Researcher: The target is a DUF4440 domain-containing protein from Amycolatopsis: MSEQEIRELLAERTAAMQAKDPARLVAGYDPGAVKFDLAPPLRNTGTSAEYLTQWFGSFASPVSYTYHDEAITTSGELAVVTALAKMSAVPQGASEPFTLWFRSTLVLRHGDDGWRIVHEHNSTPFYMDGTMRAAVDLQP

The starting design is a 65-residue minibinder: SLPEKYKEFFKEAYQIVKNGYSEEKLKKLAEKYFKDTDVKELSFFSPFKDKNGEKKLYLVHIPIN

A model of the two together, with the target as the first chain:
């Protein structure tokens, strides 16, 4: 069932993050995937195991990275996932963990090797209160 | 080693953010550790409590090479 296969892909991403394993994450992406990440730049193409190694190096703990309120829509060889993602970890040098909730949209395509992510969009809102701060303290 | 350099860099970067965010200090720190490497950029999370005890979270991005 396509929906179940996609839920398994999400679970694999959670497991790869927990293990801080760049190769397992890279394997879930199409090589040409377009990514709109939380950090600059505005867009990237592809995913680098070297970059993920650096990024995982910024955490002293495993990275908890779970999907919530998932909605999965499939049509032929394409699927869209919308979800809230919850990430938690202890950064290097920090005395406490952080938790961040953000919106995540995944577009997937089914190919010969199964489902792969062709687009990932992650974002936080901004507060519209004159500060324009990223709303990194929201909870569902 | 490079994994150890990342750990040391991030520990020092956390202290900079906690004690008064400074783009220039972060850039100098990144150059100290990575100027002769293939590292193009770094992004990381820095949680801390400010002077009023309020929890803050920075997502820090540093371009390098």

How does it sit?

Modeller: The binder's first helix lays Y6 and F10 against the target helix around Q54 to S58, while K7, K11 and Y14 meet the target's loop at Q92 to A94. From the binder's strands, F45 and L57 reach a hydrophobic patch around target F98 and L100, and L59 and H61 cover the target's L38 to P40 loop. All structures and outcomes here are a model's predictions, plausible but never measured.

Researcher: What does F10R do in the first helix?

Modeller: That design is predicted to bind much more weakly. The phenylalanine rests against target G57, S58 and Q92, and with arginine the binder has no reliable placement. A flat ring probably suits the exposed backbone around glycine better than a flexible, charged chain.

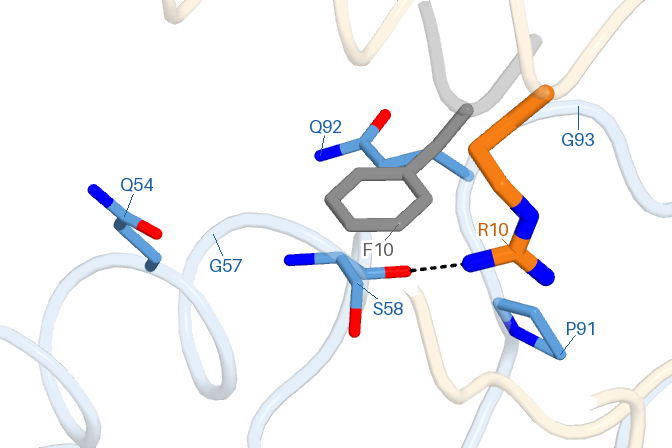
F10R near target G57, S58 and Q92, with the old side chain gray, the new one orange and target residues blue. In every panel, a dashed line is a polar contact in that particular model; the text counts only contacts that most of the models share.

Researcher: And F45V, in the first strand?

Modeller: It is predicted to bind worse. Phenylalanine spans target F59, M87, F98 and L100, whereas valine reaches only F98, apparently too short to fill the patch. Binder S43 gains a backbone hydrogen bond to target Q54, but K7 leaves target Q92.

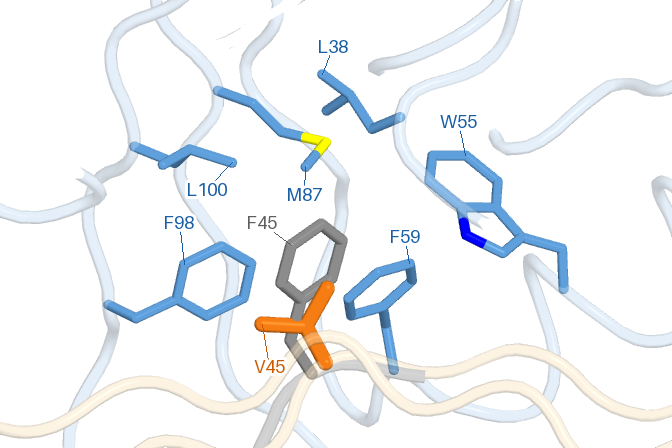
F45V beside target F59, M87, F98 and L100.

Researcher: What about Y14W in the helix together with F45I?

Modeller: Much weaker binding is predicted. Y14 normally meets target G93 and A94, and F45 the hydrophobic patch, but this design finds no convincing arrangement. Isoleucine may lack the ring's reach, although the bulky tryptophan could also be responsible.

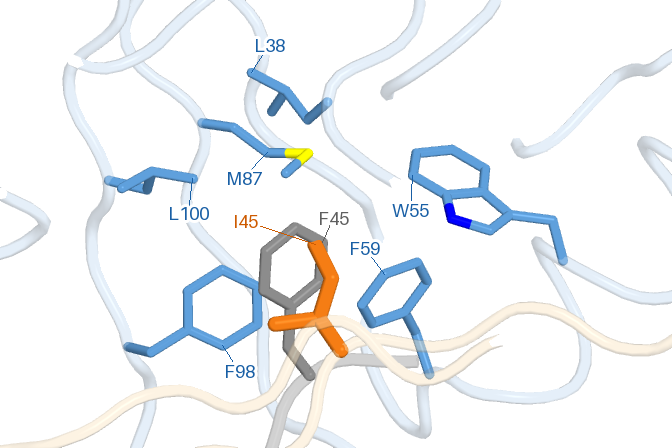
F45I among target F59, M87, F98 and L100.

Researcher: How does S43N fare in the first strand?

Modeller: It is predicted to bind more tightly, and becomes the parent sequence. Serine only grazes target A39 and W55, while asparagine sits against A39 and hydrogen-bonds to target Y51. The longer side chain seems to bridge a gap, though binder E41 loses its backbone hydrogen bond to target Q54.

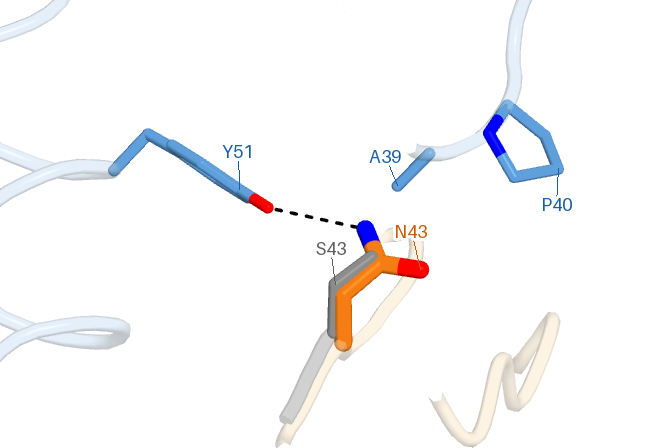
S43N with target A39, P40 and Y51.

Researcher: From that parent sequence, what do K7L and F10T do in the helix?

Modeller: Together they are predicted to bind far worse. Both original residues touch target Q92, with F10 also covering target G57 and S58, and the new design cannot be placed with confidence. Losing the ring is a plausible cause, but K7L's share is unknown.

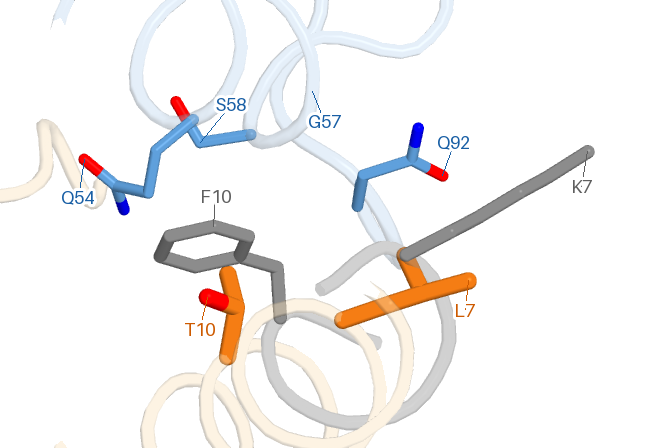
F10T and K7L near target Q54, G57, S58 and Q92.

Researcher: And E41K with L59M, one in each strand?

Modeller: The pair is predicted to bind more weakly. Lysine, like glutamate, only skims the surface near target P40 and P41. Methionine gives up leucine's contacts with target L38 and A39 and turns to V136. Uncovering that loop may be the cost, though the charge reversal could contribute.

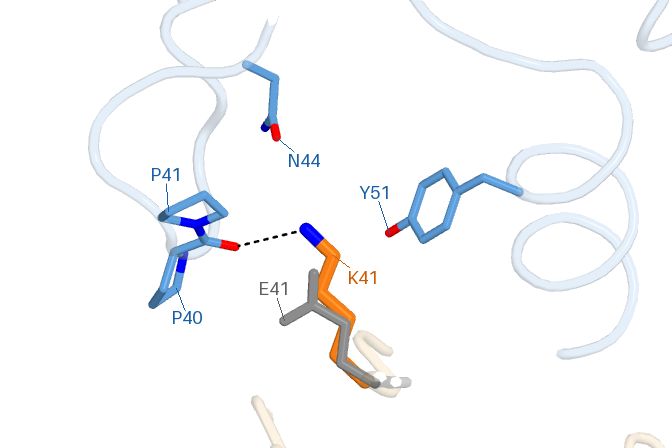
E41K beside target P40, P41, N44 and Y51.

Researcher: What happens with F10Y and A13L in the helix?

Modeller: This design is predicted to bind much worse. Tyrosine keeps the ring's contacts and adds hydrogen bonds to target Q54 and the S58 backbone, while position 13 stays off the interface. Other contacts form, including a hydrogen bond from binder Y6 to target E50, but binder K11, Y14 and N43 lose target Q92, A94 and Y51 respectively. Either larger side chain might shift the helix, and extra hydrogen bonds need not repay that.

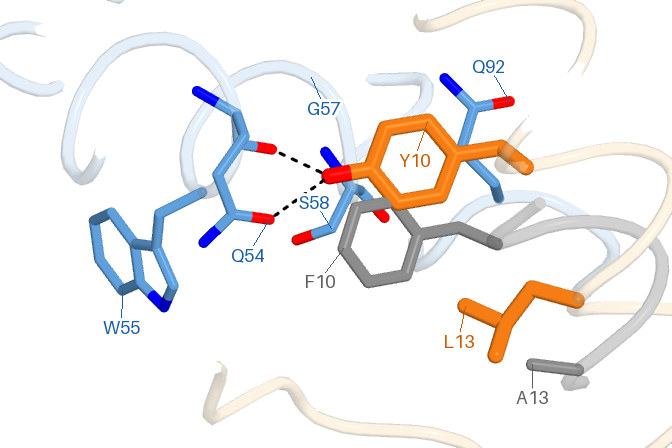
F10Y and A13L with target Q54, G57, S58 and Q92.

Researcher: What about F44Q in the first strand?

Modeller: Predicted binding is far weaker. F44 merely brushes target S58, yet glutamine leaves the binder without a dependable placement. Direct contact doesn't explain this; the ring may support the binder's own fold.

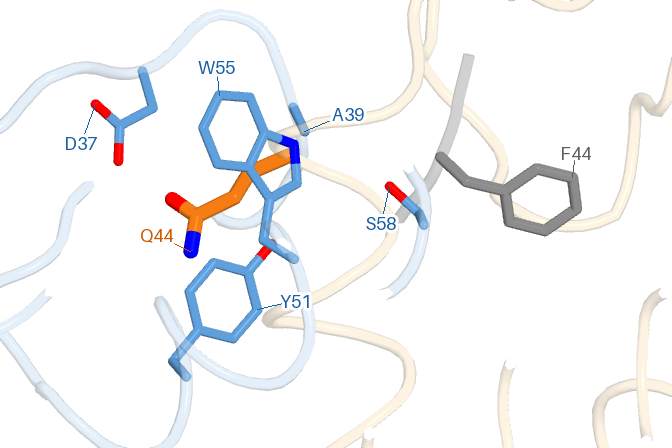
F44Q, laid onto the earlier design's pose, near target W55 and S58.

Researcher: And P3L with Y14M, both in the helix?

Modeller: That design is predicted to bind better, so both changes join the parent sequence. Leucine reaches target T53, where proline has no lasting contact, and methionine keeps target G93 while trading A94 for P91. Binder Y6 and F10 add contacts with target T53 and Q54, and K18 hydrogen-bonds to the target's G93 backbone, although N43 loses its bond to target Y51. The helix appears better seated, but neither change can be credited alone.

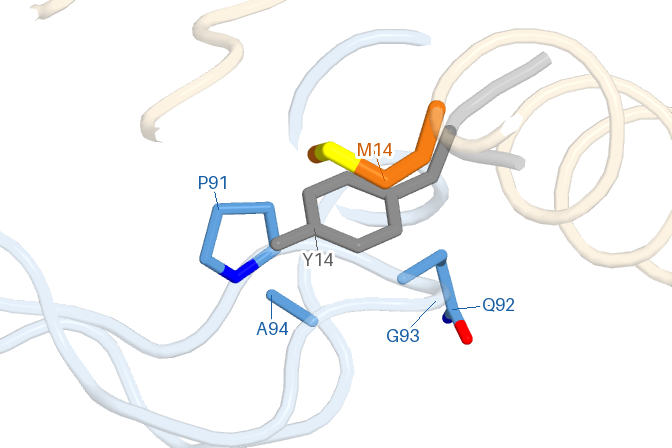
Y14M beside target P91, Q92, G93 and A94.

Researcher: What does E41S do in the first strand?

Modeller: Tighter binding is predicted, and the change is carried forward. In the parent sequence, E41 again makes its backbone hydrogen bond to target Q54, and serine keeps it. The contacts therefore don't explain the gain; perhaps a small, neutral side chain is easier to accommodate here.

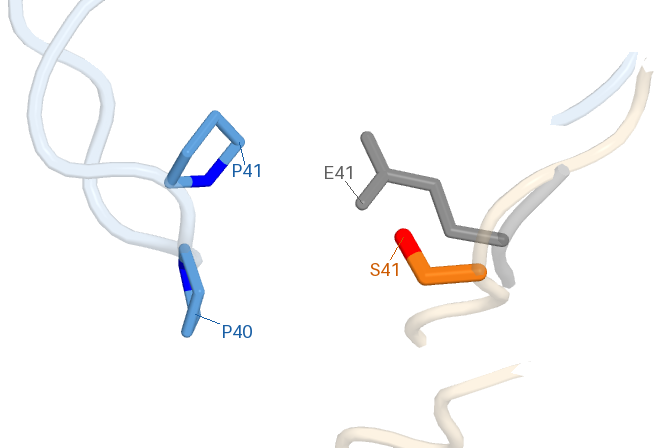
E41S next to target P40 and P41.

Researcher: How about L59Q in the second strand?

Modeller: It is predicted to bind about as well, so the parent sequence stays. Glutamine retains target A39 but releases L38. Binder M14 loses target P91, and N43 a backbone hydrogen bond it has acquired to target Q54. Meanwhile binder K56 moves away from the similarly charged target R133, which may offset those losses.

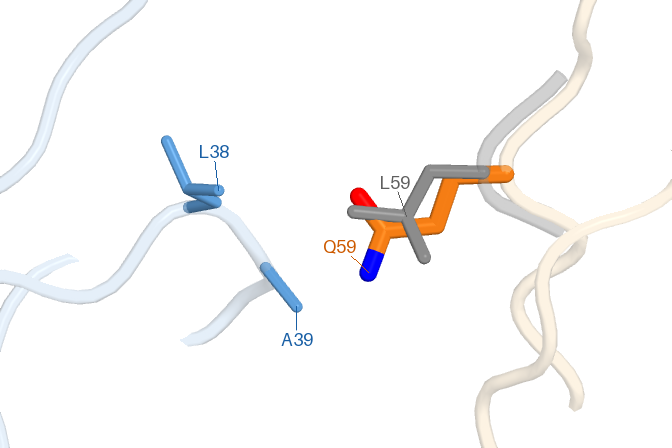
L59Q against target L38 and A39.

Researcher: And P63E, further along that strand?

Modeller: This one is predicted to bind worse. Neither residue has a steady hold on the target, yet binder Y6 loses target T53, and F10 and N43 lose target Q54. Proline's rigidity may help position the binder indirectly.

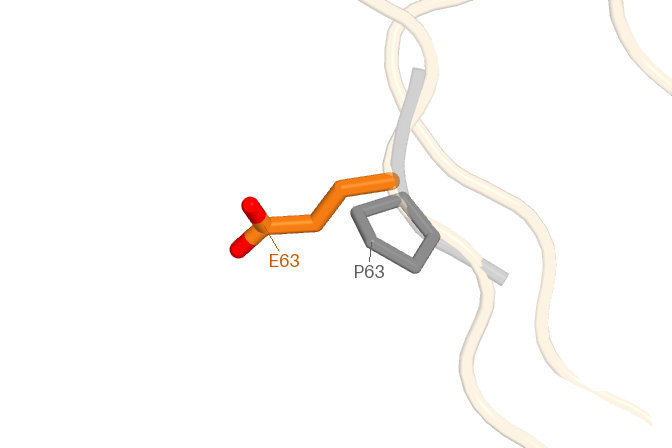
P63E, with no target residue close enough to be drawn.

Researcher: What comes of L42E in the first strand?

Modeller: The design is predicted to bind much more weakly. Leucine lies against target Q54, and with glutamate no trustworthy complex emerges. A charge is probably costly at a site partly shielded from water.

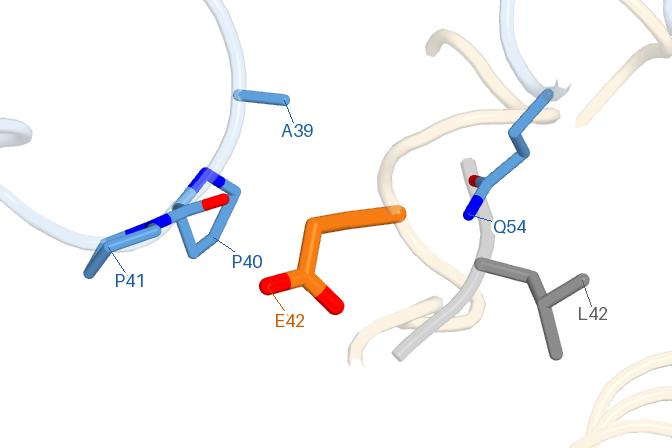
L42E, laid onto the earlier design's pose, near target A39, P40, P41 and Q54.

Researcher: What about K56N in the second strand?

Modeller: Predicted binding is essentially unchanged, and the change is not kept. Lysine sits near the positive target R133, while asparagine just grazes target V136. The repulsion it removes is presumably mild, perhaps screened by water.

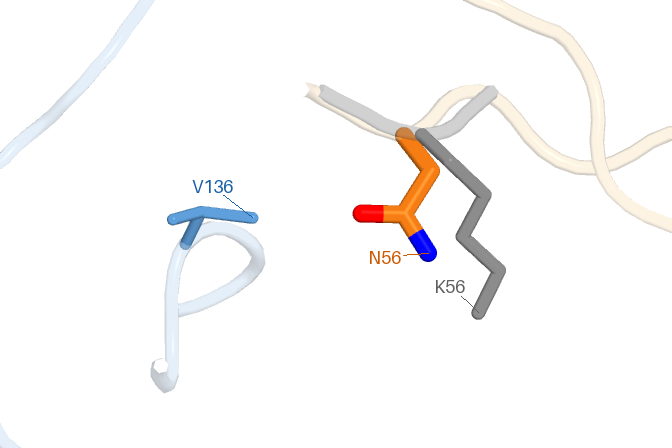
K56N near target V136.

Researcher: And K11M in the helix?

Modeller: It is predicted to bind much like the parent sequence, which keeps its lysine. K11 leans on target Q92, whereas methionine only skims Q92 and G93, suggesting that this contact contributes little.

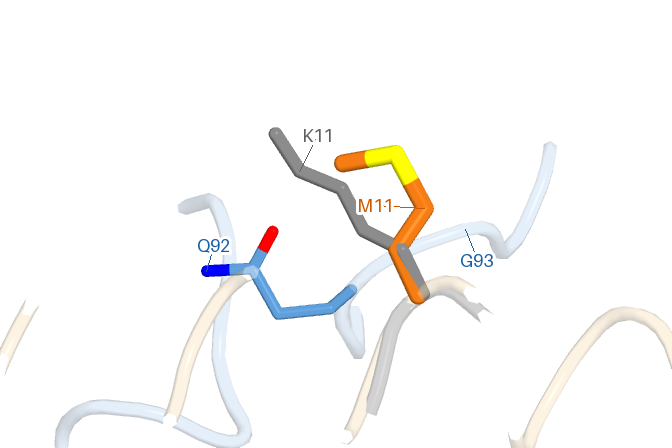
K11M beside target Q92 and G93.

Researcher: How do Y58L and L59Q fare together in the second strand?

Modeller: They are predicted to bind far worse. Position 58 has no regular target contact either way, Q59 again keeps only target A39, and binder L57 loses target L100. Since L59Q alone is about neutral, Y58L or the combination is implicated, possibly because tyrosine braces the strand.

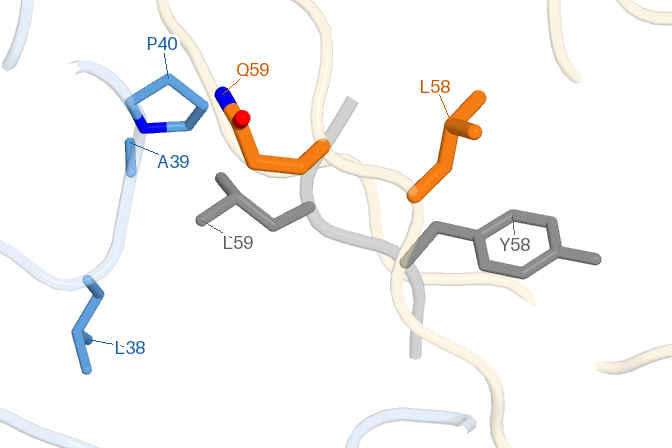
L59Q and Y58L with target L38, A39 and P40.

Researcher: And V60I with P63E, in the same strand?

Modeller: Weaker binding is predicted. Neither position engages the target before or after, but binder L3 and Y6 lose target T53, and F10 loses target Q54. This resembles P63E alone, so isoleucine offers no evident rescue.

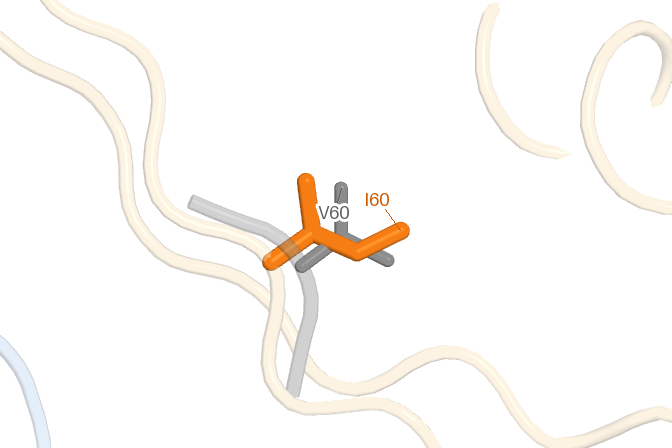
V60I, with no target residue near enough to be shown.

Researcher: Which design is best overall?

Modeller: The one carrying P3L, Y14M, E41S and S43N. It is predicted to bind much more tightly than the start, with a confidently modelled interface: SLLEKYKEFFKEAMQIVKNGYSEEKLKKLAEKYFKDTDVKSLNFFSPFKDKNGEKKLYLVHIPIN

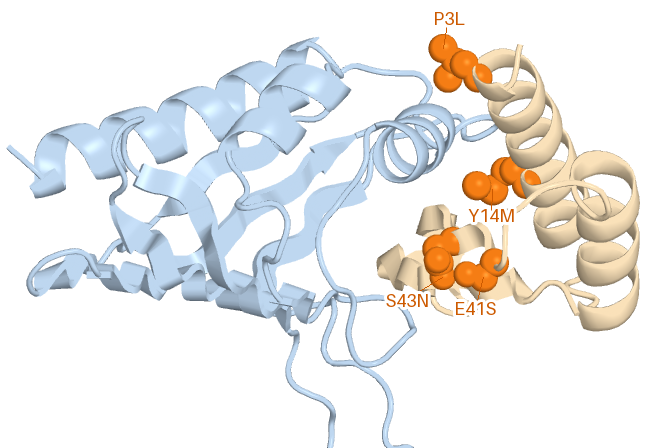
The final complex, with the target pale blue, the binder pale orange and side chains that differ from the start as orange spheres.

Researcher: So what does this target want from a binder?

Modeller: The predictions favor phenylalanine at binder position 45, filling the patch of target F59, M87, F98 and L100, with binder L57 alongside. They also favor binder F10 and L42 against the target helix, asparagine at 43 beside target A39, and a small, neutral serine at 41. Hydrophobic side chains at binder positions 3 and 14, leucine and methionine, are favored as a pair, reaching target T53 and P91.

Binder positions 11, 56 and 59 each tolerate some change. The predictions argue against arginine at 10, glutamate at 42 and smaller branched side chains at 45. They also favor keeping binder F44, P63 and probably Y58, which hardly meet the target but may hold the contacting residues in place.